Designing a minibinder for the molybdopterin synthase sulfur carrier subunit

The target, from Gammaproteobacteria, has this sequence: MKVGFTGALRSSVNGHAQVDAQAGTIRELLSGLVQRYPDLAEHVEQGIAVALDGEIYRDDWSKPIPDGSAVFLLPRIQGG

The starting binder has this sequence: SDEDVDFIISTMEALVDKLGIKDQGLYNEIMNRLKLYKKAAEANPSYFDALDEIFERFVDAIIKGKDADTIGKEILKILNAPEFAQLLKSIQ

Co-folded model of the target and the binder:
Amino acid sequence: MKVGFTGALRSSVNGHAQVDAQAGTIRELLSGLVQRYPDLAEHVEQGIAVALDGEIYRDDWSKPIPDGSAVFLLPRIQGG
Amino acid sequence: SDEDVDFIISTMEALVDKLGIKDQGLYNEIMNRLKLYKKAAEANPSYFDALDEIFERFVDAIIKGKDADTIGKEILKILNAPEFAQLLKSIQ
């Protein structure tokens, strides 16, 4: 699947705007990305935002990723 | 690249679609401006950083908002902000 990154996260992934990855859940995706790009770990711990199929997930890492989905990662969004 | 622009724009379009904005004029205006930003960034790849900021502001508005039409109005304010809207002059 394609995984996109916004500005602050790109420095943790060698400047890539997007990468290819394979995972069945958000948790598996984030774990695999952190193994590949260790600098992402702190962003994930701080509460990275995940855009999946038009919805934003901040806490539900067990969410399945359907085949053909695209995922976009954003740094922690401090909501009110 | 044009692929990177398409990816970030289509992601923003999907977020807007899922909001369920009931004001059809507001929805149409948001979607039309996203198409303009796509064209602008395709014509000038240096504008890609502006798309990042727009997208992060979109997500912030969605998280803070209480209903779809209110969120949509905030999104349109972001898309009309002078610092971003200046980029659209290049494709007129």

The site is a face of the target's strands, including G4, I56, F72 and L74, bordered by loop residues such as T6, G7 and I77 and by the helical R10. The binder lies against it with helices 1 and 3. All structures and binding outcomes here are computed predictions, and none comes from an experiment. Each variant is made from the best design so far, called the incumbent, and compared with it.

1. What happens with F7W, L15V, D52H and K64R? The binder's F7 lies on target K2, V3, G4, Q18, A70 and F72, L15 on target G54, E55 and I56, and K64 on target G79. Binder D52 touches target T6, hydrogen-bonds to the G7 backbone and forms a salt bridge with R10. Predicted binding is greatly reduced, and no reliable pose emerges. Tryptophan may be too large for a site fitted to phenylalanine, but any of the changes could contribute.

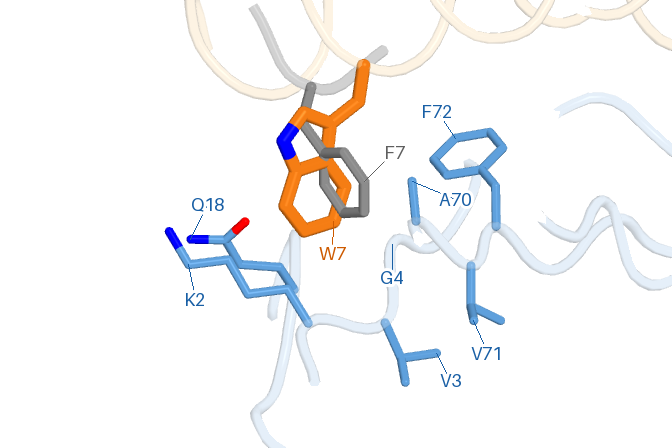
F7W beside target K2, G4, Q18 and F72, with the old side chain gray, the new one orange and target residues blue. The close-ups each come from a single predicted structure, whose polar contacts are dashed; the description keeps to bonds found in a majority of the models.

2. How do E3I, F7V, L15F and D60P fare? Binder E3 grazes target Q18, D60 rests on target I77, and F7 and L15 sit as before. Predicted binding drops sharply, leaving the binder without a dependable placement. Valine lacks the reach of a ring, and proline can disrupt helix 3, so there is more than one plausible cause.

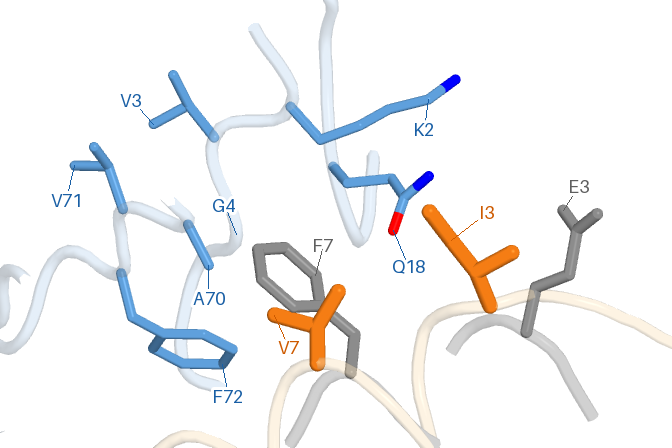
F7V and E3I near target K2, G4, Q18 and F72.

3. What follows from F7L, D52V, F55L and E56I? Besides altering binder F7 and D52, this replaces F55, which lies on target T6, F72 and L74, and E56, which hydrogen-bonds to target T6 and touches P75. The result is a large reduction in predicted binding, with no trustworthy pose. Giving up aromatic surface and polar bonds together probably costs too much.

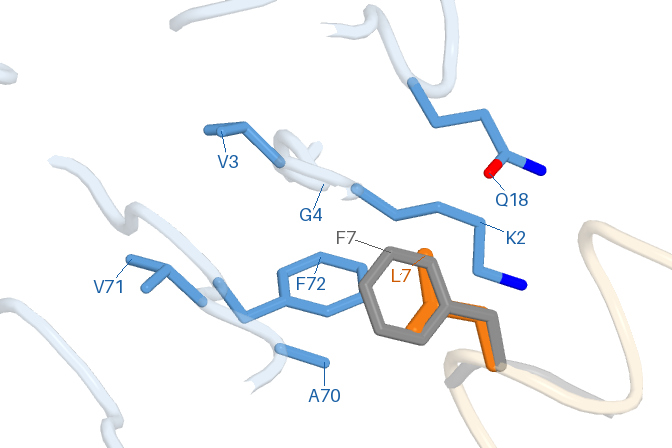
F7L laid onto the incumbent's pose, with target G4, Q18, A70 and F72.

4. What do T11N and D52G do? Binder T11 touches target F72, while D52 engages target T6, G7 and R10. Predicted binding is improved, and this variant becomes the incumbent. N11 stays on target F72, and G52 only brushes target T6. Binder E56 gains a hydrogen bond to the target's G7 backbone, while F7 loses target V3 and L15 loses target E55. Removing the aspartate may let E56 serve that loop, though neither change is tested alone.

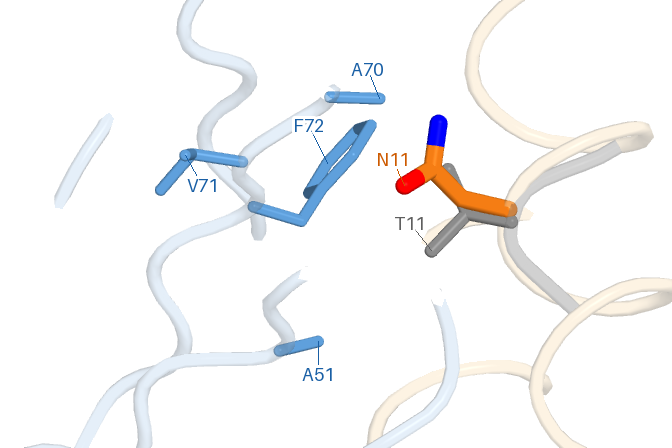
T11N near target A51, A70, V71 and F72.

5. What is the effect of F7L with F55A? Both binder rings touch target F72, with F7 also reaching target K2, G4, Q18 and A70, and F55 reaching target T6 and L74. Predicted binding is reduced. L7 keeps only target Q18 and F72, and A55 scarcely reaches target L74. The smaller side chains probably leave the strand face poorly covered.

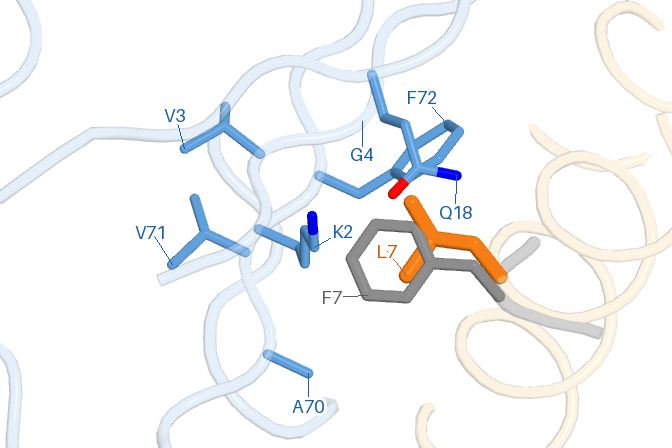
F7L against target K2, G4, Q18, A70 and F72.

6. Where do E3R, D4F, A14V and I62E lead? Binder D4 touches target A17 and hydrogen-bonds to Q18. The others make glancing contacts: E3 with target Q18, A14 with target D53 and G54, and I62 with target I56. Predicted binding falls steeply, and the pose is uncertain. Phenylalanine cannot supply D4's hydrogen bond, and glutamate puts a charge beside the target's nonpolar I56. Either might matter.

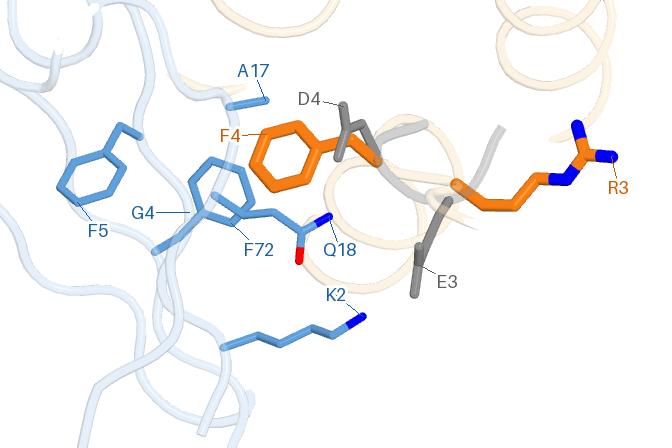
D4F and E3R laid onto the incumbent's pose, near target K2, A17 and Q18.

7. What about D4V, F7Y, K18E and V59M? Binder D4 and F7 both meet target Q18, K18 forms a salt bridge with target E55, and V59 nestles against target I56, L74 and I77. Predicted binding is much reduced, with no convincing arrangement of the chains. E18 may be repelled by target E55, and the larger residues at 7 and 59 may fit poorly, but their effects cannot be separated.

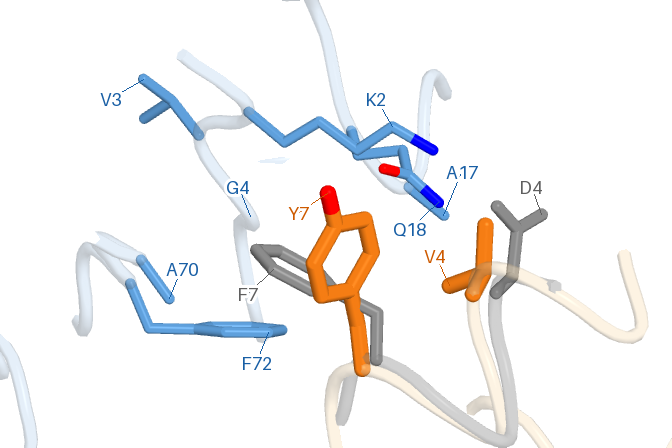
F7Y and D4V laid onto the incumbent's pose, near target G4, A17, Q18 and F72.

8. How does the binder respond to R57Y and K89S? Neither R57, in helix 3, nor K89, in helix 5, touches the target consistently. Predicted binding is essentially unchanged, so the incumbent stays. The new residues also make no lasting contact, which probably explains the result, although binder F55 slips off target T6.

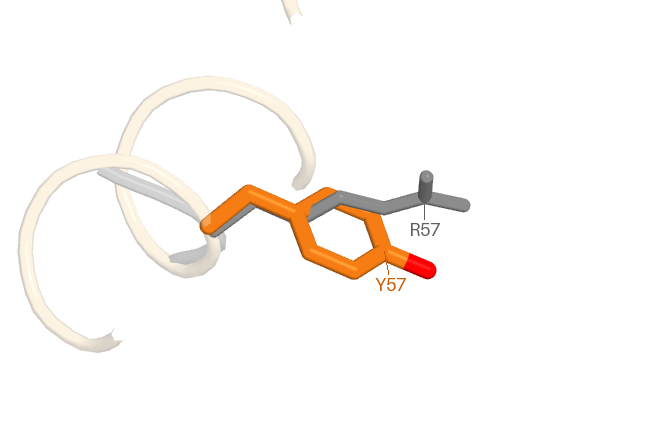
R57Y, with no target residue close enough to be drawn.

9. What comes of A14V and L15V? Binder A14 skims target D53 and G54, and L15 lies on target G54 and I56. Predicted binding stays about level, and the changes are not kept. Both valines touch target G54, but position 15 no longer reaches target I56. Binder K18 also loses its packing on target E55, and F55 its contact with target T6. The gain at 14 may offset these losses, or they may matter little.

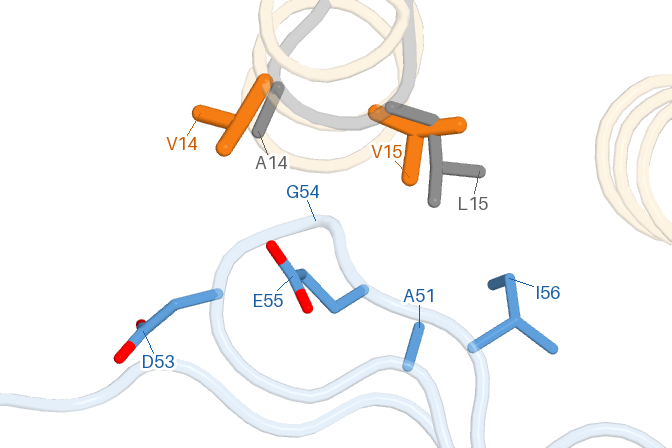
L15V and A14V beside target D53, G54, E55 and I56.

10. What results from F7L and E56F? Binder F7 spans the target from K2 to F72. Binder E56 hydrogen-bonds to target T6 and the G7 backbone and touches L74 and P75. Predicted binding is reduced. L7 loses target G4 and A70, and F56 lies on target L74, P75 and I77 without either hydrogen bond. Binder F55 leaves target T6, while the E3 backbone gains a bond to target Q18. Nonpolar contact at 56 apparently cannot make up for the combined losses.

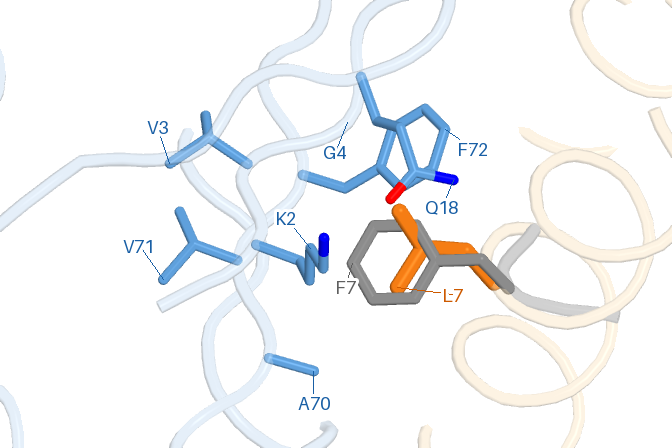
F7L among target K2, G4, Q18, A70 and F72.

11. How do L15V, F48Y, E53K and R57Y work together? Binder L15 touches target G54 and I56, F48 rests on target R10 and A17, and E53 and R57 have no regular partner. Predicted binding is improved, and all four changes pass into the new incumbent. Y48 keeps the old contacts and adds a hydrogen bond to the target's F5 backbone. Y57 now reaches target I77, V15 touches only target G54, and K53 stays clear. Binder V59 and I63 let go of target I77, and F55 of target T6. Y48's hydroxyl is a plausible source of the gain, since L15V and R57Y appeared in earlier neutral variants, but it is not isolated.

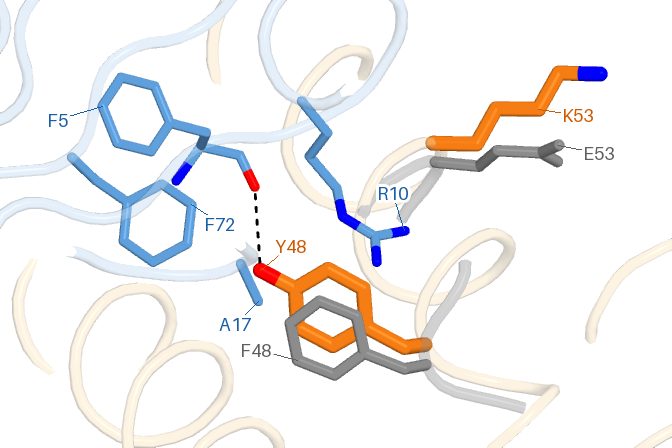
F48Y and E53K, with target F5, R10, A17 and F72.

12. What do V5A and I8L bring? Binder V5 has no persistent target contact, and I8 touches target F72. Predicted binding is reduced. L8 still touches target F72, A5 remains away from the target, and binder I63 gains target I56. These contacts do not explain the decline.

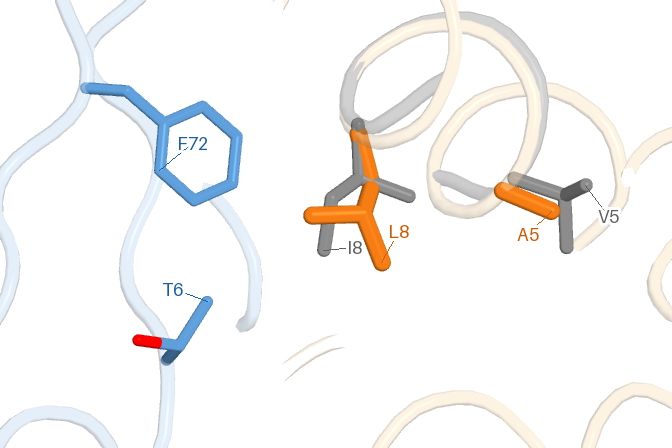
I8L and V5A, with target T6 and F72.

13. What happens with A41V and K73Q? Binder A41, in helix 2, and K73, in helix 4, make no steady contact with the target. Predicted binding is effectively unchanged, and the incumbent stands. Both replacements also stay off the target, which probably accounts for the tolerance.

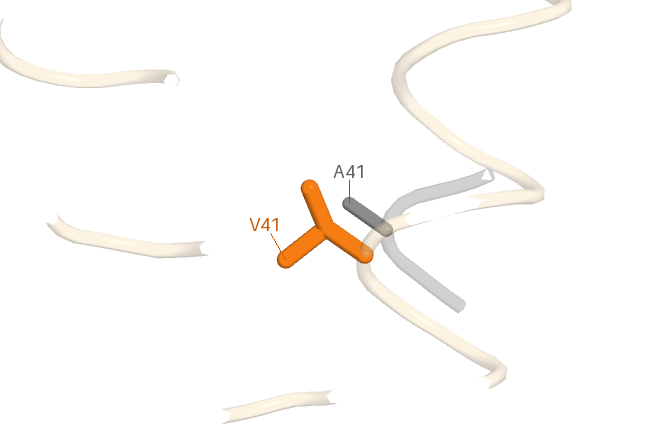
A41V, with no target residue near enough to be shown.

14. How do I8T, N11Q, A14G and E56K fare? Binder I8 and N11 touch target F72, and A14 grazes target D53 and G54. Binder E56 bonds to target T6 and G7 and lies along L74, P75 and I77. Predicted binding is greatly reduced. T8 and Q11 remain on target F72, and G14 just brushes target G54. K56 keeps only target P75 and I77. Lysine cannot accept hydrogen bonds as glutamate does, a likely cost, though threonine and glycine may also weaken helix 1.

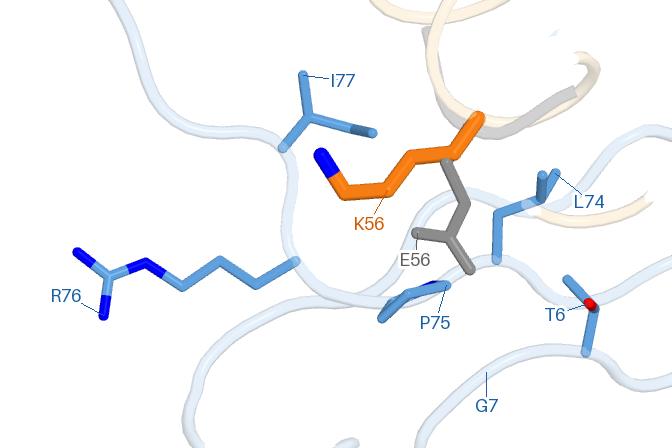
E56K beside target T6, G7, L74, P75 and I77.

15. What is the effect of I8L with I62V? Binder I8 touches target F72, and I62 touches target I56. Predicted binding is about the same, so neither change is carried forward. Both replacements keep their partners, and binder I63 gains target I56. Similar nonpolar side chains seem acceptable here. This suggests that V5A contributed to the decline in variant 12, perhaps through the binder's own packing.

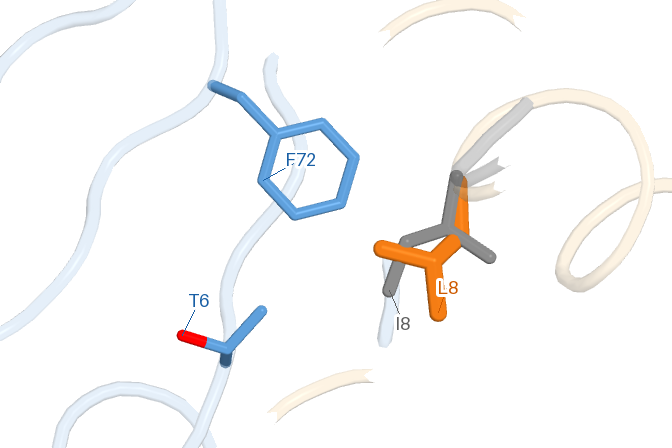
I8L next to target T6 and F72.

16. What follows from F7L, F55L, E56D and V59I? Binder F7 and F55 share target F72, E56 bonds to target T6 and G7, and V59 lies on target I56 and L74. Predicted binding suffers a large reduction, and no pose is credible. The leucines offer less surface than the rings, and aspartate may be too short to reach the loop, but the share of each change is unknown.

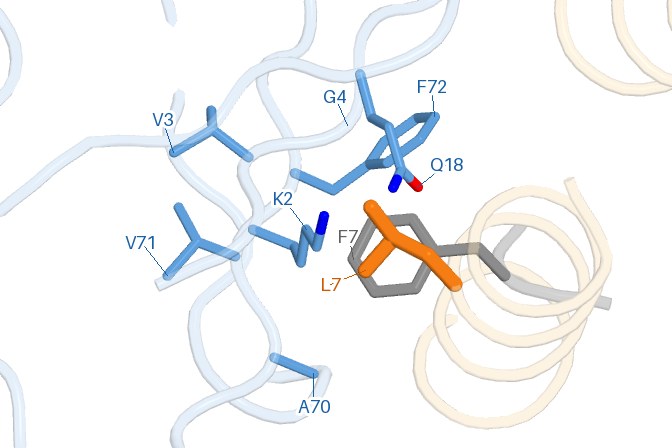
F7L with target K2, G4, Q18, A70 and F72.

The best design is variant 11, which carries T11N, L15V, F48Y, D52G, E53K and R57Y. Its predicted binding is improved over the start, and its interface is modelled with confidence. Its sequence is: SDEDVDFIISNMEAVVDKLGIKDQGLYNEIMNRLKLYKKAAEANPSYYDALGKIFEYFVDAIIKGKDADTIGKEILKILNAPEFAQLLKSIQ

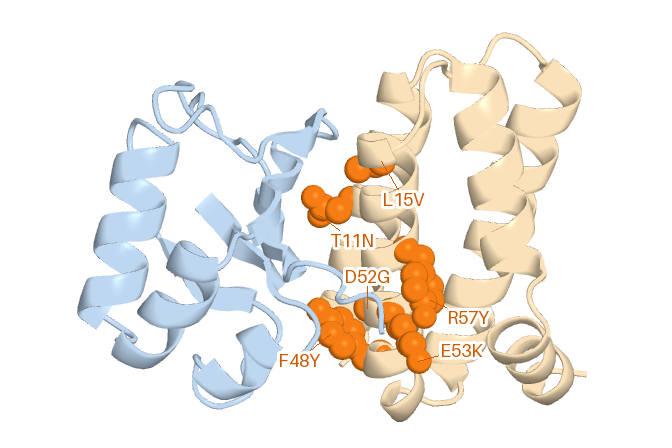
The final complex, with the target pale blue, the binder pale orange and side chains that differ from the start as orange spheres.

For this target, the predictions favor phenylalanine at binder positions 7 and 55, covering the strands around target F72, and glutamate at 56, bonding to target T6 and the G7 backbone. Every variant replacing one of these has reduced predicted binding, though always alongside other changes. The improved variants bring glycine at 52 with asparagine at 11, and then, among other changes, tyrosine at 48, which bonds to the target's F5 backbone.

Around this core, the modelled complex pairs binder D4 with target Q18, D49 with target R10, K18 with target E55, and Y57 and D60 with target I77. Nonpolar side chains at binder positions 8, 59 and 62 suit target F72, L74 and I56, with some latitude at 8, 15 and 62. The predictions argue against resizing the two phenylalanines or giving up E56's hydrogen bonds. More tentatively, they also discourage losing D4's bond, shrinking V5, placing an acid at 18 or 62, or putting proline in helix 3.